# Reading the interface between a helical minibinder and a DUF2188 domain

The binder covers a strand-built face of the target: a tryptophan and small polar residues at its centre, basic residues along one side, and acidic ones on another. A phenylalanine from a nearby helix adds a greasy patch at the border. The target is a DUF2188 domain-containing protein from Streptosporangium; the binder is a 78-residue helical minibinder. No binding was measured for this document: the structures and the outcomes are all computed.

Target sequence: MTQTKSDSSVSVIPGWRVILSDRGRMWASRVVPFTESQFDAGAERTVDADTLEELRAEVDRQEAVAAGDLRTP

Starting binder sequence: SRELAQFIQMLEYFIEDISNGRNRPRVLARARRGLAEARGVWERAERSEEARRSPELRANIARAKALEAQLAEILAQN

In silico complex, binder last:
């Protein structure tokens, strides 16, 4: 079971723009903004985290909230 | 310079959201963290040799400074 590194240009988080700062904070903004209804449900267009793994988890949380899959913190 | 352009867009999103009343505490806290990084991002661009030769980069630096000031003012009111 090996991961290849030959693929390039693949978005790190599909549908989101990732900003890789050398100051240690990672940011992602959704290319297509959420609707007002989705925002009112709690979804947020921009998220941040300390690591890429945590950033992906934050993105997944927003997509789940937007899809109506409600989760209590 | 790609970092700067993406960061500018992020600042624009915060300003738009908060100005339109999308200002719940989590949004404000995240915007404050983004504001805290803004100065470092445009200062690095401003000190680069590319900035001395690129009117486009200088324009983006000026815009980032303006957005930083605007976001700071909006956050101070919330």
């Amino acid at each position: 079971m090996t991961q290849t590194k030959s693929d390039s240009s693949v978005s790190v988080i599909p549908g989101w723009r990732v900003i890789l700062s050398d100051r240690g904070r990672m940011w992602a903004s959704r290319v297509v903004p959420f609707t007002e209804s989705q925002f009112d449900a709690g979804a947020e267009r921009t998220v941040d985290a300390d690591t890429l793994e945590e950033l992906r988890a934050e993105v997944d949380r927003q997509e789940a909230v937007a899809a109506g899959d409600l989760r209590t913190p | 310079s790609r970092e700067l352009a993406q960061f500018i867009q992020m600042l624009e999103y915060f300003i738009e959201d908060i100005s339109n009343g999308r200002n719940r505490p989590r949004v404000l806290a995240r915007a404050r963290r983004g504001l805290a990084e803004a100065r470092g991002v445009w200062e690095r661009a401003e000190r680069s040799e590319e900035a001395r030769r690129s009117p486009e980069l200088r324009a983006n630096i000026a815009r980032a400074k303006a957005l930083e000031a605007q976001l700071a003012e909006i956050l101070a009111q919330n």

In the starting model, the binder's first helix lays Met10 and Phe14 over the target's Trp27 and Thr46, with Tyr13 nearby. Its second helix brings Arg30 and Arg33 to the target's Asp48, and the loop between the helices places Arg24 by Phe39 and Glu44. Each design is compared with the parent sequence, meaning the best so far. A substitution joins the parent only when the text says so.

## The first helix, the loop and the Phe39 corner

Does Y13D, on the binder's first helix, weaken or strengthen binding to the target?

Prediction: It strengthens binding, plainly. Tyr13 packs on the target's Ser29 and Arg45. Asp13 forms salt bridges with Arg17 and Arg45 and an H-bond to Ser29. The likely reason is charge: an acid suits a spot between two target arginines. Y13D joins the parent sequence.

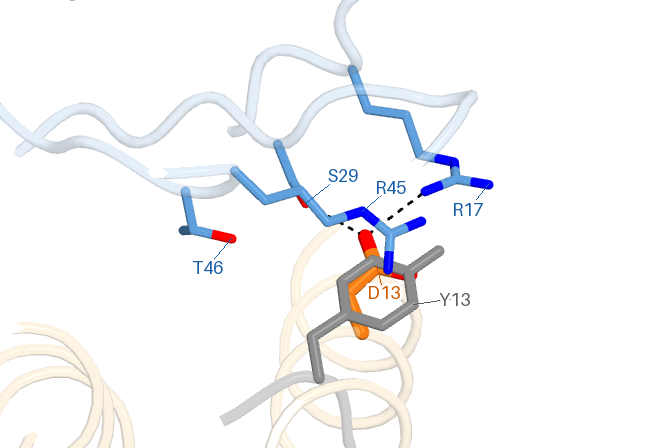
Close-up of Y13D, old side chain gray and new one orange, with the target's Arg17, Ser29, Arg45 and Thr46 in blue. In every panel, a dashed line is a polar contact in that particular model; the text counts only contacts that most of the models share.

There is only budget for variants that improve binding. Does V27E, on the second helix, qualify?

Prediction: It qualifies; binding is expected to go up. Val27 packs on the target's Phe39, while Glu27 gives that up and sits near Glu44, a like charge. Those contacts don't explain a gain. One change elsewhere may help: the binder's Arg26 now forms a salt bridge with Glu44. V27E joins the parent sequence.

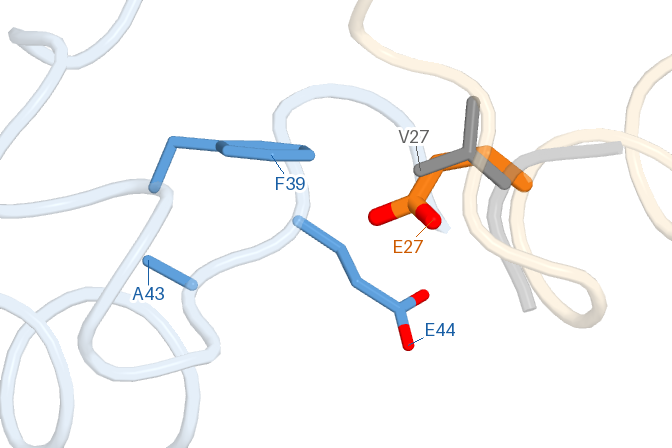
Close-up of V27E with the target's Phe39, Ala43 and Glu44.

Could R24K, in the loop between the helices, boost the binder's affinity for the target?

Prediction: No, it likely reduces it, and by a large margin. Arg24 makes H-bonds to the backbone of the target's Phe39 and Ala43 and packs on Phe39 and Gly42. Lys24 keeps the positive charge but only grazes this corner. Charge alone is probably not enough here; arginine's larger, flatter end group seems to matter. The parent sequence keeps Arg24.

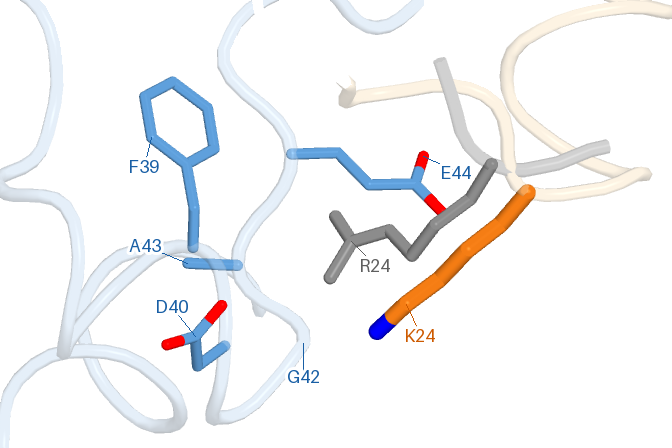
Close-up of R24K with the target's Phe39, Asp40, Gly42, Ala43 and Glu44.

Does D13E + F14M, two neighbours on the first helix, improve binding, or is it a liability?

Prediction: It's a liability, with a plain loss. Glu13 keeps every contact Asp13 had with Arg17, Ser29 and Arg45. Met14 shifts from the target's Thr46 to Trp27, and the binder's Gln6 loses an H-bond to the backbone of Val18. Replacing an aromatic ring with a flexible chain may contribute, but the pair doesn't show which substitution costs more. Neither is kept.

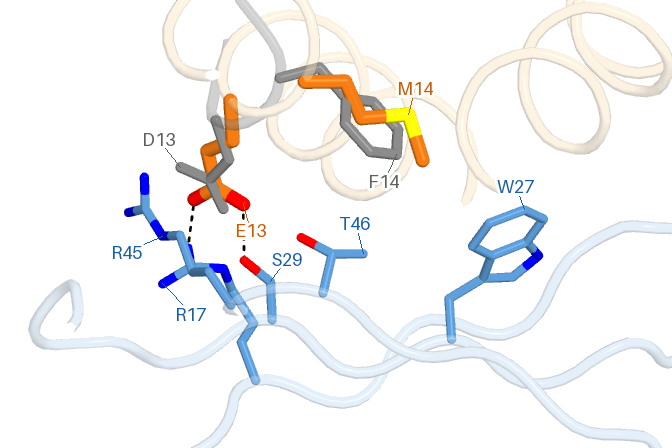
Close-up of D13E + F14M with the target's Arg17, Trp27, Ser29, Arg45 and Thr46.

## Around Trp27 and the arginine-bearing loop

Is binding lost with E37Q + W42R, both on the second helix?

Prediction: No, it's gained, plainly. Glu37 makes H-bonds to the target's Ser21 and Trp27. Gln37 keeps the one to Trp27, adds H-bonds to the backbone of Arg23 and Arg25, and packs on Gly24 and Arg25. A neutral amide can both donate and accept H-bonds, which may suit this mixed surface. Residue 42 has no steady target contact before or after, but the two substitutions were not separated. Both join the parent sequence.

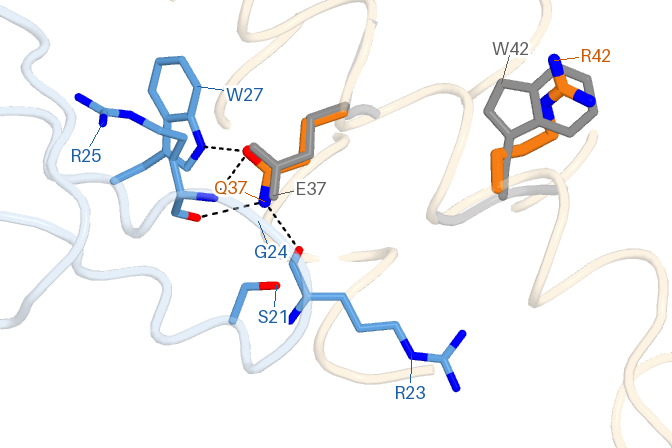
Close-up of E37Q + W42R with the target's Ser21, Arg23, Gly24, Arg25 and Trp27.

After D13S + D17S, on the first helix, how well does this binder bind?

Prediction: Probably much less well than before. Asp13 has salt bridges with the target's Arg17 and Arg45, and Asp17 has one with Arg45. The serines barely reach this area. Serine is small and uncharged, so the likely cost is the lost pairing with those arginines, though the shares of the two positions remain unknown. The parent sequence keeps both aspartates.

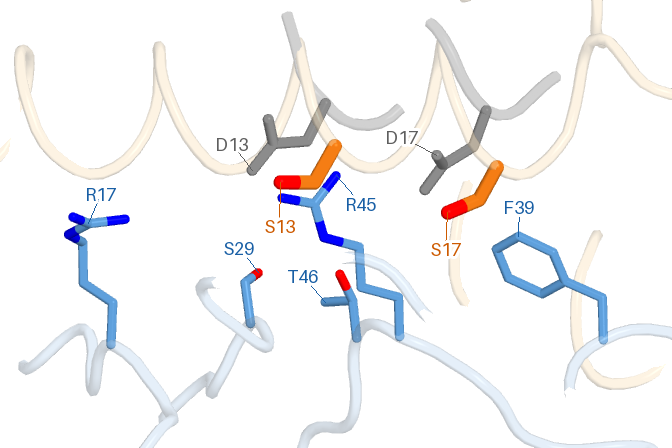
Close-up of D13S + D17S with the target's Arg17, Ser29, Phe39, Arg45 and Thr46.

Does G34E, on the second helix, weaken or strengthen binding to the target?

Prediction: It weakens binding, by a large margin. Gly34 barely meets the target's Trp27. Glu34 packs on that ring and comes close to Asp48, a like charge, while the binder's Arg30 loses its packing on Trp27 and Gln37 loses contacts with the target's loop. A bulky acid where there was no side chain probably disturbs its neighbours. The parent sequence keeps Gly34.

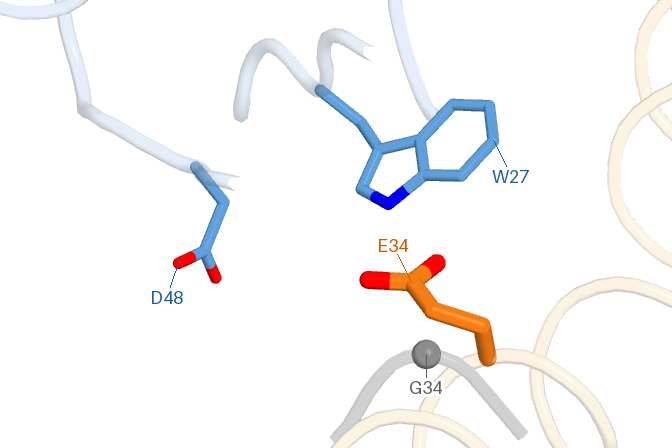
Close-up of G34E with the target's Trp27 and Asp48.

With budget only for improvements, does R22M + Q37F, one in the loop and one on the second helix, qualify?

Prediction: It doesn't; binding is expected to go down, by a large margin. Met22 still packs on the target's Phe39 but loses Arg22's H-bond to the backbone of Phe34. Phe37 packs on Ser21, Arg23, Arg25 and Trp27, yet gives up all of Gln37's H-bonds. Both side chains trade polar groups for greasy ones, a likely cost that can't be divided between them here. Neither is kept.

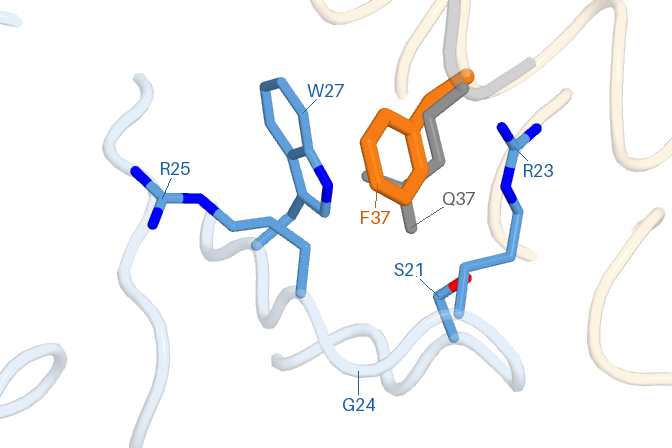
Close-up of Q37F with the target's Ser21, Arg23, Gly24, Arg25 and Trp27.

## Glu44 and its surroundings

Could E27K, on the second helix, boost the binder's affinity for the target?

Prediction: No, it likely reduces it, plainly. Glu27 sits near the target's Glu44 as a like charge, whereas Lys27 forms a salt bridge with it. That local contact looks better, so it doesn't explain the loss. Meanwhile, the binder's Arg24 loses its H-bonds to the backbone of Phe39 and Ala43; a new positive charge among the binder's own arginines may be unwelcome. The parent sequence keeps Glu27.

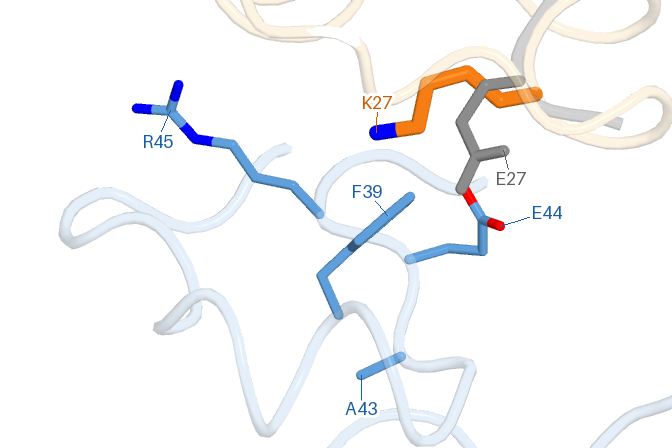
Close-up of E27K with the target's Phe39, Ala43, Glu44 and Arg45.

Does E16L, on the first helix, improve binding, or is it a liability?

Prediction: Neither; it's about neutral. Glu16 only brushes the target's Arg45, and Leu16 has no steady contact at all. With so little at stake, a flat result is reasonable. The parent sequence keeps Glu16.

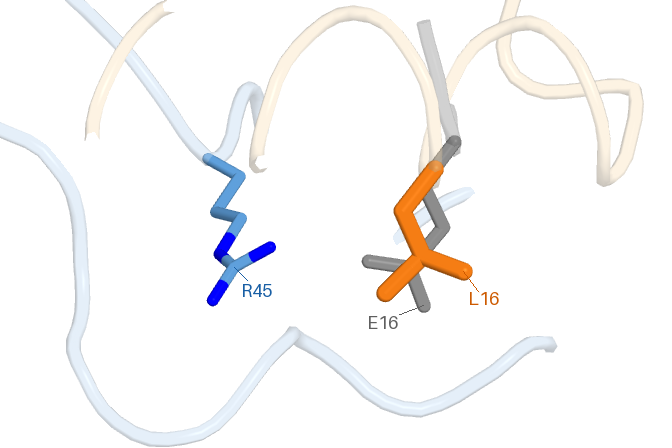
Close-up of E16L with the target's Arg45.

Is binding lost with E27V + Q37F, both on the second helix?

Prediction: Yes, binding declines, plainly. Val27 packs on the target's Phe39 and Glu44. Phe37 packs on Arg23, Arg25 and Trp27 but loses the H-bonds Gln37 makes to Trp27 and to the loop backbone. Those missing H-bonds are a plausible cost, although the pair leaves the blame unsettled. Neither is kept.

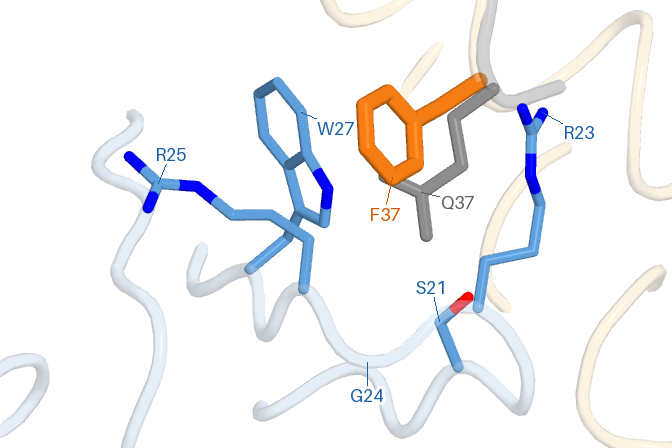
Close-up of Q37F with the target's Ser21, Arg23, Gly24, Arg25 and Trp27.

After F14Y + R24Y, on the first helix and in the loop, how well does this binder bind?

Prediction: Probably less well than before, by a plain margin. Tyr14 still packs on the target's Thr46 but leaves Trp27. Tyr24 has one H-bond to the backbone of Asp40 in place of Arg24's H-bonds to Phe39 and Ala43 and its packing on Phe39 and Gly42. Tyrosine lacks arginine's charge and reach, a likely handicap in the loop, but the effects are not separated. Neither is kept.

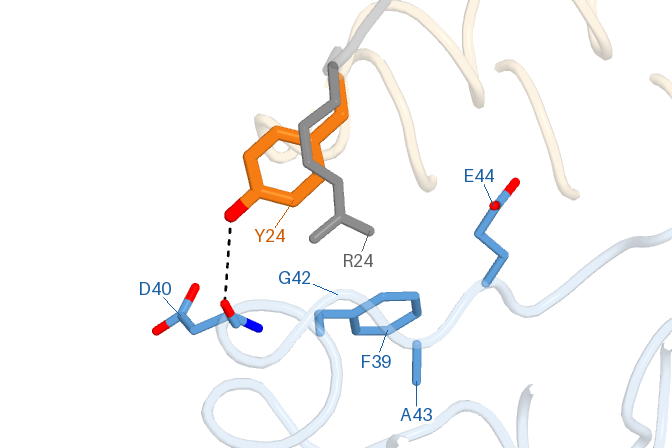
Close-up of R24Y with the target's Phe39, Asp40, Gly42, Ala43 and Glu44.

## From Asp48 around to Arg45

Does R33D, on the second helix, weaken or strengthen binding to the target?

Prediction: Neither; it's about steady. Arg33 has a salt bridge with the target's Asp48 but also sits near Arg25, a like charge. Asp33 has neither and still packs on Trp27. A lost attraction and a relieved repulsion may roughly cancel. The parent sequence keeps Arg33.

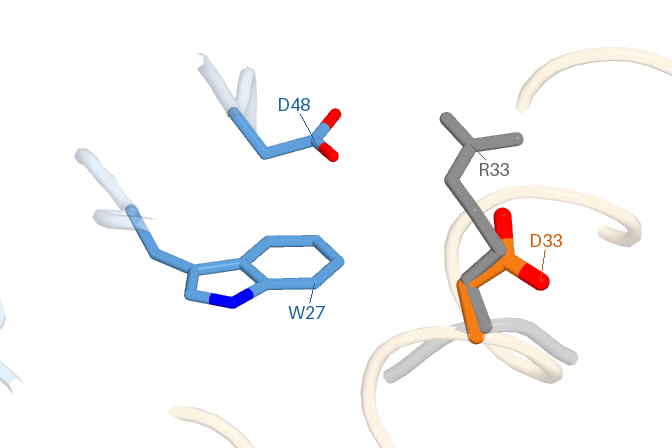
Close-up of R33D with the target's Trp27 and Asp48.

Would R22A, in the loop, earn a place in a budget reserved for improvements?

Prediction: It wouldn't; binding is expected to be about flat. Arg22 makes an H-bond to the backbone of the target's Phe34 and packs on Phe39. Ala22 keeps only the packing. The H-bond therefore seems to add little overall. The parent sequence keeps Arg22.

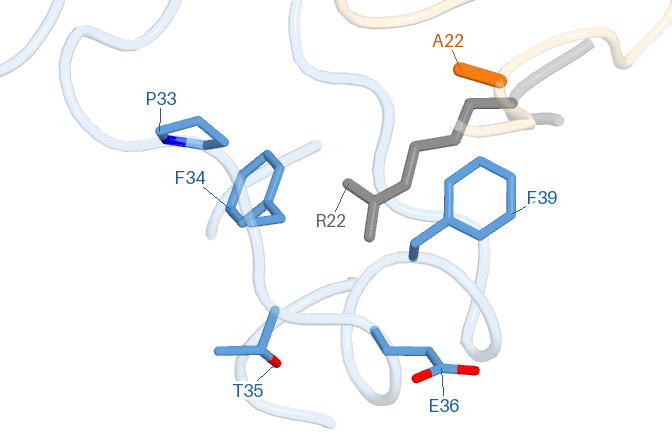
Close-up of R22A with the target's Pro33, Phe34, Thr35, Glu36 and Phe39.

Could R24N + A64L, in the loop and on the fourth helix, boost the binder's affinity for the target?

Prediction: No, it likely reduces it, plainly. Asn24 has no steady target contact, so Arg24's H-bonds and packing all go. Residue 64 touches the target in neither version. Asparagine is shorter and uncharged, which probably matters at position 24, though A64L could still act indirectly. Neither is kept.

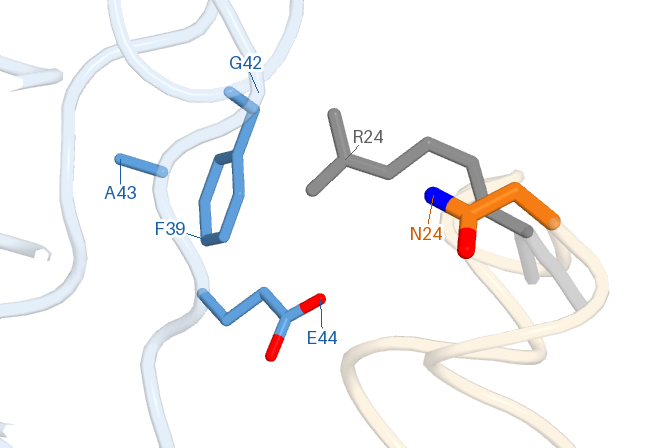
Close-up of R24N with the target's Phe39, Gly42, Ala43 and Glu44.

Does D13Y, on the first helix, improve binding, or is it a liability?

Prediction: Neither; it's about neutral. Asp13 has salt bridges with the target's Arg17 and Arg45. Tyr13 instead makes an H-bond to Arg17 and packs on Arg17, Ser29 and Arg45. This reverses the earlier Y13D, but in a changed parent sequence, where broad aromatic contact may make up for the missing charge. The parent sequence keeps Asp13.

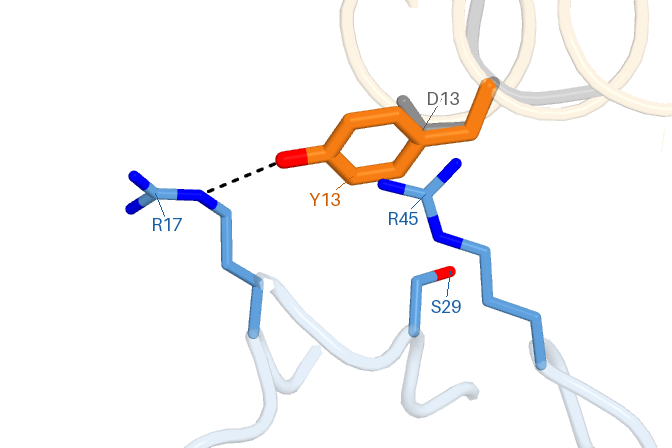
Close-up of D13Y with the target's Arg17, Ser29 and Arg45.

Is binding lost with R26H, on the second helix?

Prediction: No, it's about preserved. Arg26 has a salt bridge with the target's Glu44 and an H-bond to the backbone of Gly42; His26 barely reaches Glu44. The binder's Arg30, which also pairs with Glu44, may cover for the loss. The parent sequence keeps Arg26.

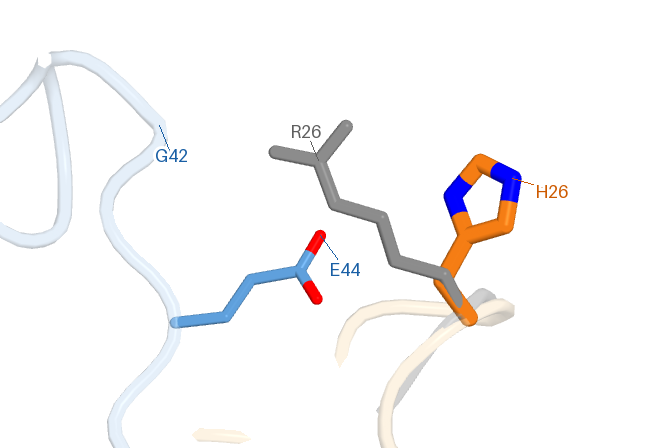
Close-up of R26H with the target's Gly42 and Glu44.

## The final design

The best design is the starting sequence with Y13D, V27E, E37Q and W42R. It is predicted to bind far better than the start.

Final binder sequence: SRELAQFIQMLEDFIEDISNGRNRPRELARARRGLAQARGVRERAERSEEARRSPELRANIARAKALEAQLAEILAQN

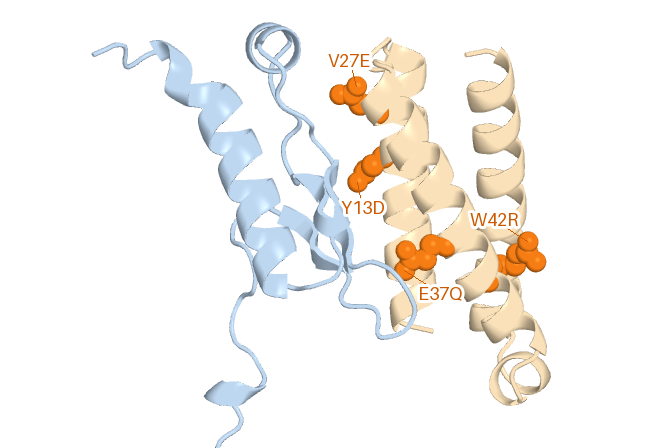
The whole final complex, target pale blue and binder pale orange, with the side chains that differ from the start as orange spheres.

## What this target wants from a binder

The predictions favor arginine at position 24, reaching the backbone around the target's Phe39 and Ala43. Lysine alone is costly there, and tyrosine and asparagine appear only in losing pairs.

Position 13 needs a side chain that engages the target's Arg17 and Arg45. Aspartate does so by charge, and tyrosine comes out level in the later parent sequence. Serine at both 13 and 17 is a large predicted loss.

Facing Trp27 and the neighbouring loop, position 37 seems to want a polar side chain rich in H-bonds. Glutamine arrived alongside W42R, and phenylalanine lost in both of its pairs, so the case is suggestive rather than isolated. Phe14 also looks worth keeping, with the same caution: methionine and tyrosine were tried only in pairs.

At position 27, glutamate is favored over valine in the early parent and over lysine in the later one, for reasons the contacts leave unclear. Gly34 is best left small. Since R33D is tolerated nearby, bulk may matter more at position 34 than the acid's charge.

Positions 16, 22, 26 and 33 tolerate the single changes tried, so they offer room for other needs. The main things to avoid are losing the arginine at 24, stripping the acids that face the target's arginines, and judging a substitution by one new salt bridge: E27K gains one and is still predicted to bind less well.